Designing a minibinder against a bacterial pterin-4-alpha-carbinolamine dehydratase

The target is a bacterial protein annotated as a putative pterin-4-alpha-carbinolamine dehydratase. The site is a largely helical surface that mixes hydrophobic and charged side chains.

Target sequence: MENKLLSSQEIQELRKSLPTWEEAEGKLVKRFKFTNFIEAFGFMTKIAIISESLSHHPEWTNIYSEVIIRLSTHDMGGITMLDYKLAKAIDAIKYE

Starting binder, 88 residues: SVPGLKRIMRNAVKGMDAMAKGLAKKSGDPKLKKFGDNFMKKLKKKVKKTFARLPKLNTEERIAALFPLVDIGEKNLLKMIKYVKENQ

A model of the two together, with the target as the first chain:
């Protein structure tokens, strides 16, 4: 599985495919803002489904219509391919 | 896991049901209450049918089967919010 730390070169390359995610304190971070809580709830429900399916769960914060997702692999002390897989799956969520 | 996915979805449906009932109560409009009750009844039926299929599906298929259920709930709740806002 993709539970190994990525080299600096690998991280740099994979981040090209995730241009809207920031790197902060060893984590991939992205902020999502919605019009209301119902949209945020639906979004978080889809993330929960993906996370359970991948057996990999984010650190996240929700305040009303805003959701902040922080991804890392705590057991490895950094970012792994599994974090990138989850980030890509989250970016693929449609919320029109 | 299938039991975990079912638990997540059941809890989400309970939350959606509570939101629909809260919106209907706030509006005091029996038409909105009927709309909320009707869509939740249909959604719960679809959830039950989908749950029966989950063990036979792979990971990607399970996600594809569950996401539309979330969409149905969200879309109908948004209609209720719009109705309440337009009738304030």
């Amino acid at each position: 599985m993709e539970n190994k730390l990525l080299s600096s070169q690998e991280i740099q390359e994979l981040r090209k495919s995730l241009p809207t995610w920031e790197e902060a304190e060893g984590k991939l971070v992205k902020r999502f803002k919605f019009t209301n809580f119902i949209e945020a709830f639906g979004f978080m429900t889809k993330i929960a489904i993906i996370s359970e399916s991948l057996s990999h769960h984010p650190e996240w914060t929700n305040i009303y219509s805003e959701v902040i997702i922080r991804l890392s692999t705590h057991d490895m002390g950094g970012i792994t391919m599994l974090d990138y897989k989850l980030a890509k799956a989250i970016d693929a969520i449609k919320y029109e | 896991s299938v039991p975990g996915l079912k638990r997540i979805m059941r809890n989400a449906v309970k939350g959606m049901d509570a939101m629909a009932k809260g919106l209907a109560k706030k509006s005091g409009d029996p038409k909105l209450k009927k709309f909320g009750d009707n869509f939740m009844k249909k959604l719960k039926k679809k959830v039950k049918k989908t749950f029966a299929r989950l063990p036979k599906l792979n990971t990607e298929e399970r996600i594809a089967a569950l996401f539309p259920l979330v969409d149905i709930g969200e879309k109908n709740l948004l209609k209720m919010i719009k109705y309440v806002k337009e009738n304030q």

The binder lays its first and third helices against the target's Phe37 to Ser53 stretch, with the target's loop residues Asn36 and Ile93 nearby. Every structure and outcome here is computed, and none is measured. Each round mutates the best design so far, called the reference. Mutated positions are always the binder's.

Round 1. Met19 to Leu, Phe67 to Met and Leu78 to Phe go in together. On the target, Met19 touches Phe41, Phe67 lies against Lys46, Ile49, Ile50 and Ile93, and Leu78 meets Ile38 and Glu39. With these mutations, predicted affinity falls steeply. No reliable binding pose emerges, and the loss cannot be assigned to any one change.

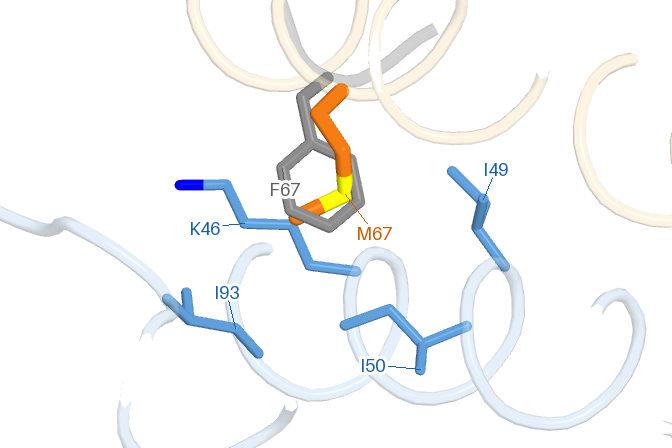
Phe67 to Met, with the old side chain in gray, the new one in orange and the target's Lys46, Ile49, Ile50 and Ile93 in blue. Throughout, dashed lines are the polar contacts of just the one model drawn; the discussion ignores those that don't recur across predictions.

Round 2. Val70 to Gln changes a residue seated against the target's Gly42, Thr45 and Lys46. The predicted outcome is a loss of affinity. Gln keeps the same neighbors, but the binder's Met16 loses the target's Phe41. The longer side chain probably fits poorly so close to the target helix.

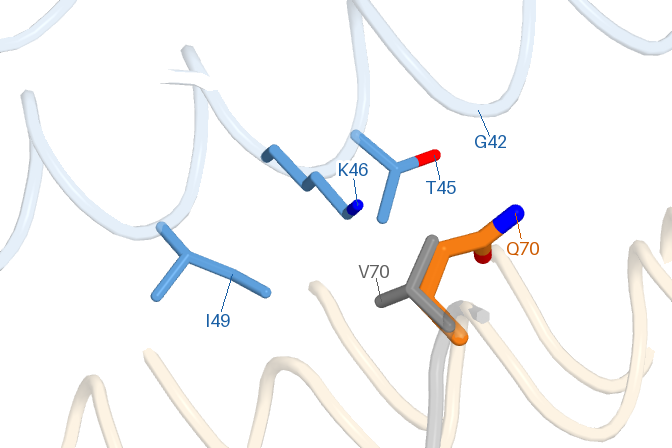
Val70 to Gln beside the target's Gly42, Thr45, Lys46 and Ile49.

Round 3. Ala12 to Ser, Leu66 to Asn and Glu74 to Pro alter residues touching the target's Phe41, Ile49 and Glu39, respectively. Carrying these, the binder is expected to attach far less firmly. The model finds no convincing pose. Polar groups at hydrophobic contacts and a proline within a helix are all plausible causes.

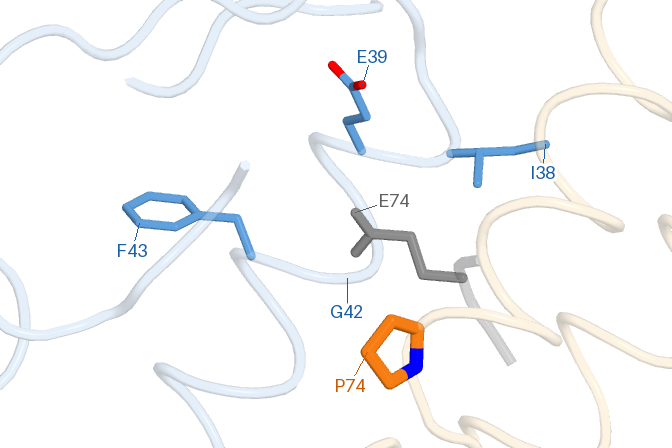
Glu74 to Pro, laid onto the earlier design's pose, with the target's Ile38, Glu39, Gly42 and Phe43.

Round 4. Pro68 to Lys changes a third-helix residue with no steady target contact. Against the reference, the variant wins on predicted affinity, and the mutation is kept. Lys68 makes no steady contact either, though the binder's Met19 now reaches the target's Phe37. Removing the proline may regularize the helix that carries Phe67 and Val70.

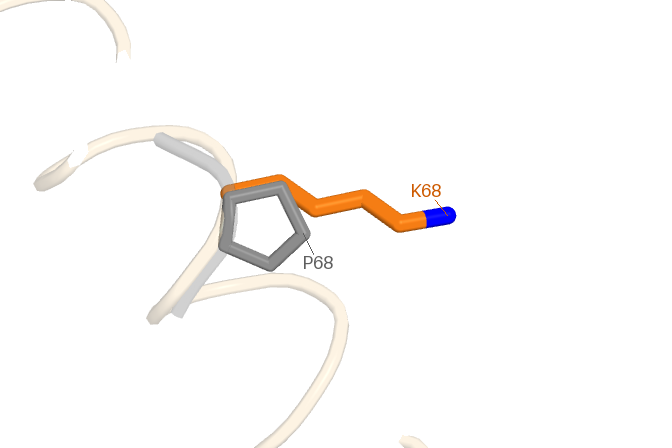
Pro68 to Lys, with no target residue close enough to draw.

Round 5. Met16 to Phe replaces a residue resting on the target's Phe41. Relative to the reference, modelled binding improves, so Phe16 is carried forward. It keeps the Phe41 contact, and the binder's Met19 adds one with the target's Ile38. A rigid aromatic ring likely suits Phe41 better than flexible methionine does.

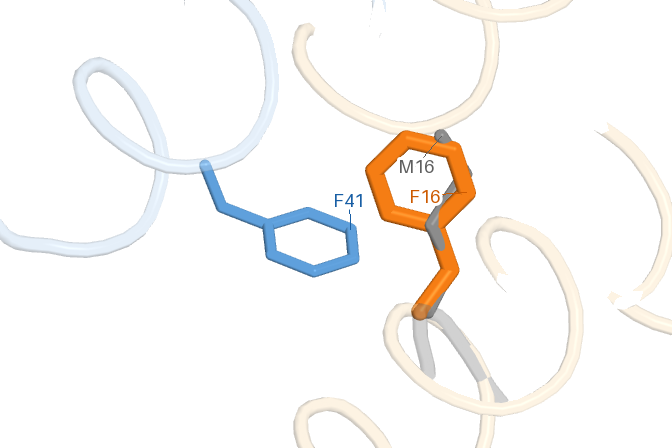
Met16 to Phe next to the target's Phe41.

Round 6. Leu23 to Phe enlarges a residue that only grazes the target's Ile38. The result is parity with the reference in predicted binding, and Leu23 stays. The ring settles against Ile38 while the binder's Met19 loses it, so one contact may simply replace another.

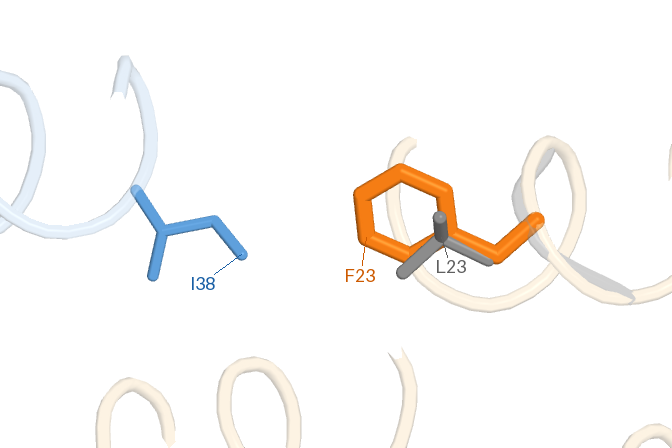
Leu23 to Phe near the target's Ile38.

Round 7. Ile63 to Val, Leu66 to Ile and Phe67 to Gln come as a set. On the target, Ile63 touches Ser53, Leu66 touches Ile49, and Phe67 spans Lys46, Ile49, Ile50 and Ile93. With these in the binder, predicted affinity drops sharply. The new residues all meet only Ile49, and the binder's Glu74 leaves the target's Glu39. Losing the ring's broad coverage is the likeliest cause, though this round does not isolate it.

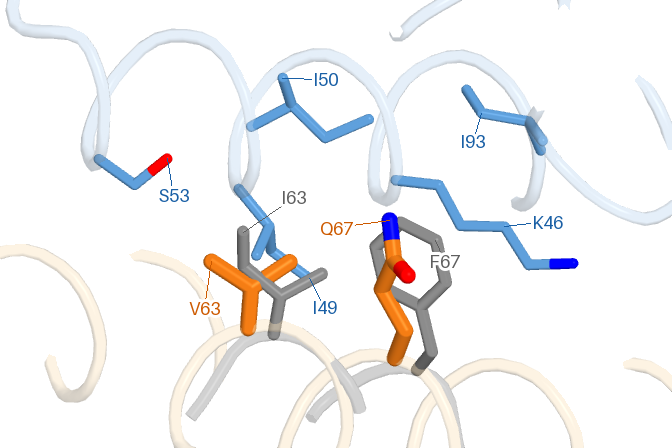
Phe67 to Gln and Ile63 to Val, with the target's Lys46, Ile49, Ile50, Ser53 and Ile93.

Round 8. Val70 to Tyr puts a ring where valine meets the target's Gly42, Thr45 and Lys46. The prediction is a large loss of affinity. Tyr70 gives up Lys46, the binder's Phe16 loses the target's Phe41, and its Met19 loses Phe37 and Ile38. New contacts form with the target's Glu52 and Ile50, but evidently do not compensate. As with Gln, extra bulk seems to push the binder's first helix off its partners.

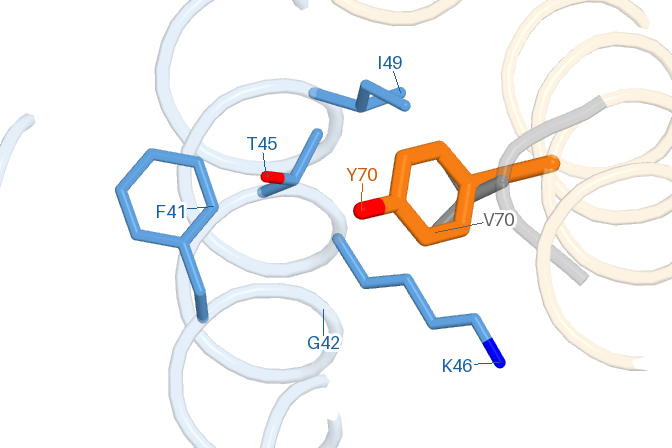
Val70 to Tyr among the target's Phe41, Gly42, Thr45, Lys46 and Ile49.

Round 9. Glu74 to Asp shortens a side chain that lies against the target's Glu39, like charge beside like charge. Carrying it, the binder is predicted to hold much less firmly. Asp74 merely brushes the target's Ile38 and Gly42. Since the charge is unchanged, reach may matter, as may aspartate's weaker preference for helices.

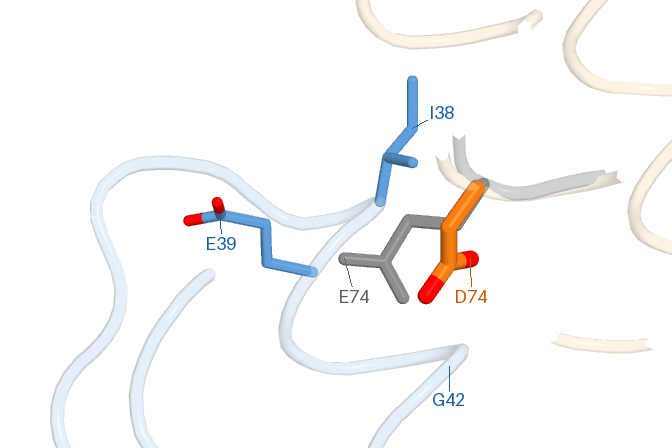
Glu74 to Asp by the target's Ile38, Glu39 and Gly42.

Round 10. Asn58 to Thr changes a loop residue with no lasting target contact. The variant ties with the reference on computed affinity and is not kept. Thr58 also stays clear of the target, which probably explains the tie.

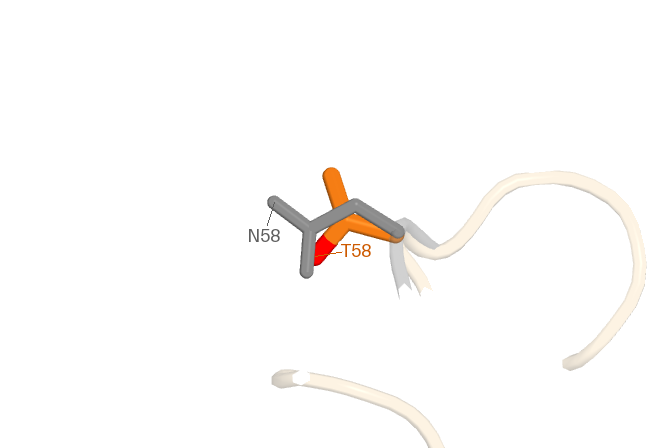
Asn58 to Thr, with no target residue near enough to show.

Round 11. Leu5 to Phe, Ile8 to Val and Ile81 to Lys arrive together. On the target, Leu5 touches Ile49 and Glu52, Ile8 touches Ala48 and Glu52, and Ile81 touches Ile38. Predicted binding improves, and this variant becomes the reference. Phe5 adds the target's Ser53, Val8 adds Ile49, and Lys81 adds Asn36. The binder's Ile63 also gains Ile49, while its Ser1 loses a hydrogen bond to Glu52. Closer packing around Ile49 may help, but no single mutation can take the credit.

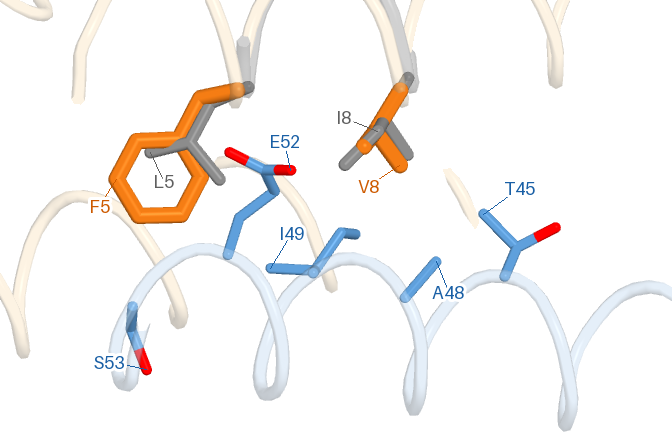
Ile8 to Val and Leu5 to Phe, with the target's Thr45, Ala48, Ile49, Glu52 and Ser53.

Round 12. Ser1 to Arg, Phe5 to Glu and Val70 to Ser are combined. On the target, Ser1 skims Glu52, Phe5 covers Ile49, Glu52 and Ser53, and Val70 meets Gly42, Thr45 and Lys46. The modelled result is about level with the reference, which stands. Arg1 forms a backbone hydrogen bond with Glu52, and Glu5 trades Ile49 for a hydrogen bond to Ser53. Ser70 hardly reaches its neighbors, and the binder's Ile63 and Glu74 lose Ile49 and Glu39, respectively. The new bonds may offset the lost packing, and position 70 seems to tolerate shrinking better than growing.

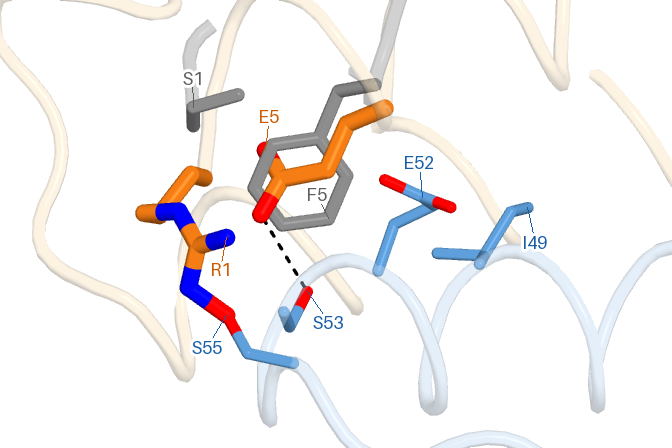
Phe5 to Glu and Ser1 to Arg, with the target's Ile49, Glu52, Ser53 and Ser55.

Round 13. Phe67 to Asp replaces the ring that lies across the target's Lys46, Ile49, Ile50 and Ile93. When you put this into the binder, predicted affinity falls a long way. No dependable pose remains. Even with Lys46 nearby, a short, charged side chain is probably a poor match for an isoleucine patch.

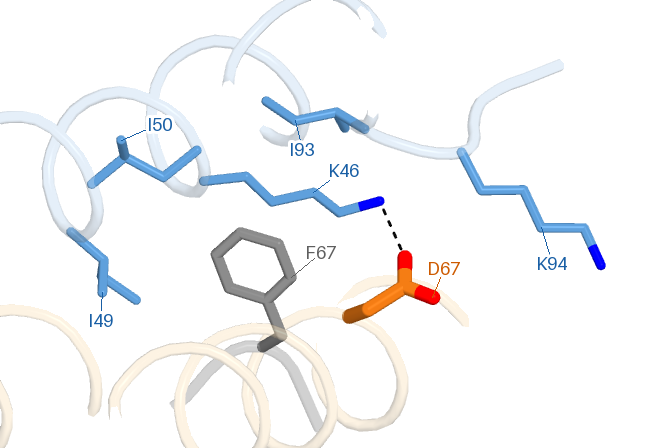
Phe67 to Asp, with the target's Lys46, Ile49, Ile50, Ile93 and Lys94.

Round 14. Gly4 to Ala adds a methyl group where the binder just brushes the target's Glu52. The predicted outcome is essentially no change in affinity, so Gly4 remains. Ala4 does rest against Glu52, but such a small contact at the rim apparently adds little.

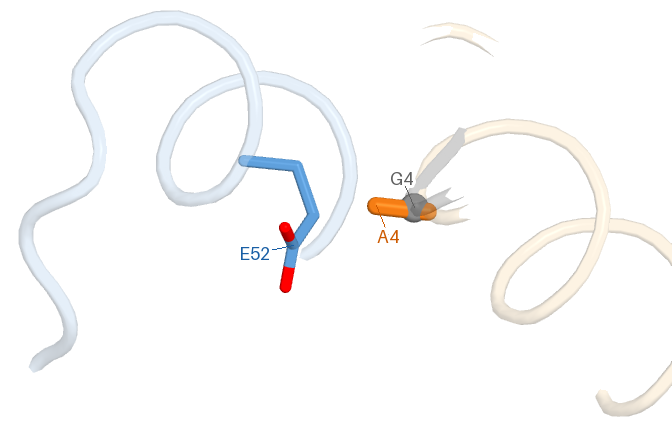
Gly4 to Ala beside the target's Glu52.

Round 15. Phe5 to Gln swaps out the ring touching the target's Ile49, Glu52 and Ser53. The binder is expected to attach about as firmly, and Phe5 stays. Gln5 hydrogen-bonds to Ser53 and the Ile49 backbone. The binder's Ser1 bonds to Glu52 and its Ala12 meets Phe41, while Val8 loses Ile49 and Ile63 loses both Ile49 and Ser53. At this edge, polar bonds seem able to stand in for packing.

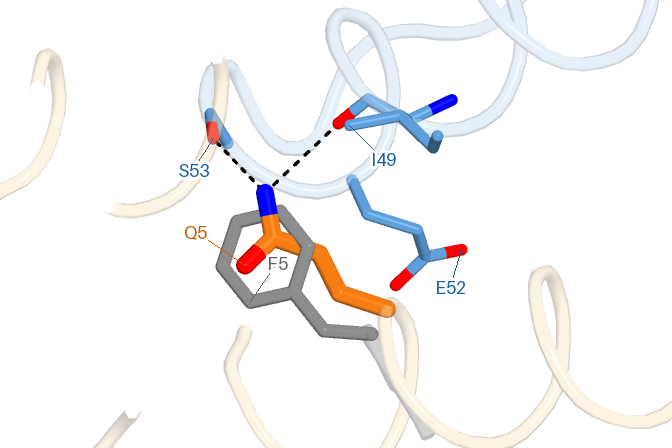
Phe5 to Gln near the target's Ile49, Glu52 and Ser53.

Round 16. Lys81 to Glu reverses the charge of a residue touching the target's Asn36 and Ile38. Against the reference, it ties on predicted affinity and is not adopted. Glu81 keeps both neighbors and hydrogen-bonds to Asn36. Both partners are uncharged, which may be why the sign matters little.

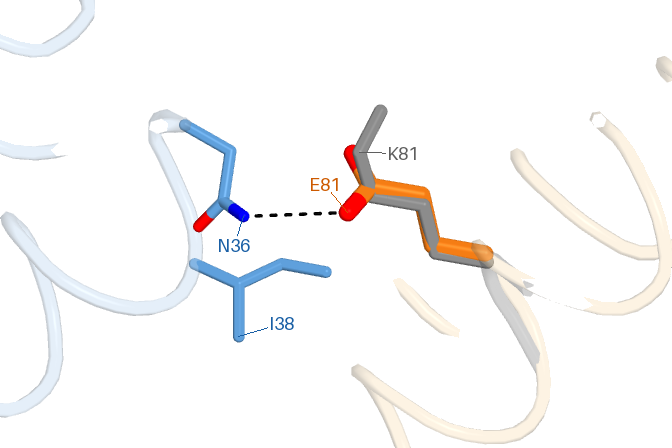
Lys81 to Glu with the target's Asn36 and Ile38.

Round 17. Glu74 to Phe removes the negative charge lying against the target's Glu39. Relative to the reference, modelled binding deteriorates badly. Phe74 only grazes the target's Ile38, and the binder's Ala12 loses the target's Thr45. Glutamate's long, flexible shape may fit where Asp and Phe do not. The contacts do not fully explain this, since round 12 loses the Glu39 contact and still ties.

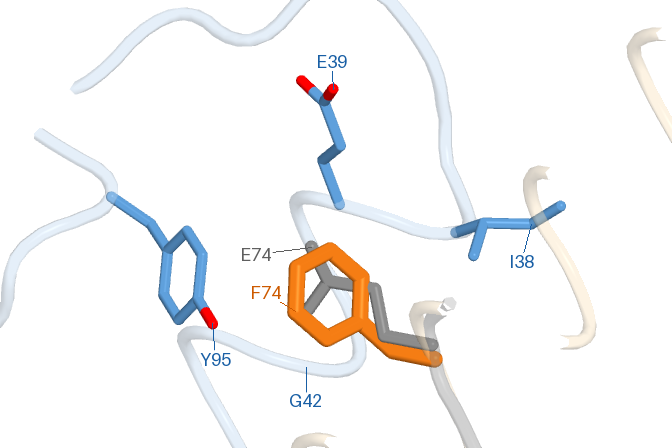
Glu74 to Phe, with the target's Ile38, Glu39, Gly42 and Tyr95.

The best design is the round 11 variant, which carries Leu5 to Phe, Ile8 to Val, Met16 to Phe, Pro68 to Lys and Ile81 to Lys. It is predicted to bind far better than the start, and its interface is modelled with confidence.

Final sequence: SVPGFKRVMRNAVKGFDAMAKGLAKKSGDPKLKKFGDNFMKKLKKKVKKTFARLPKLNTEERIAALFKLVDIGEKNLLKMKKYVKENQ

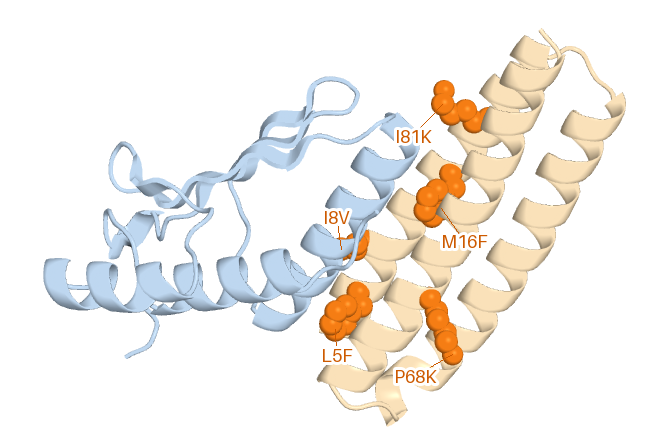
The final complex, with the target in pale blue, the binder in pale orange and the side chains that differ from the start as orange spheres.

The predictions favor a binder that covers the hydrophobic stripe along the target helix. The binder's Phe67 lies on the target's Ile49, Ile50 and Ile93, with its Val8, Ile63 and Leu66 also gathered around Ile49. Its Phe16 and Met19 cover the target's Phe41, and its Met19, Leu77 and Leu78 surround Ile38. The binder's Asp71 forms a salt bridge with the target's Lys46, though no round tests it.

The models prefer aromatic rings at binder positions 16 and 67, a small side chain at 70, glutamate at 74 despite the neighboring like charge, and lysine over proline at 68. The edges are more forgiving, with Phe or Gln serving at 5 and Lys or Glu at 81. The changes to avoid, by these predictions, are a small or polar residue at 67, bulk at 70, and Asp or Phe at 74.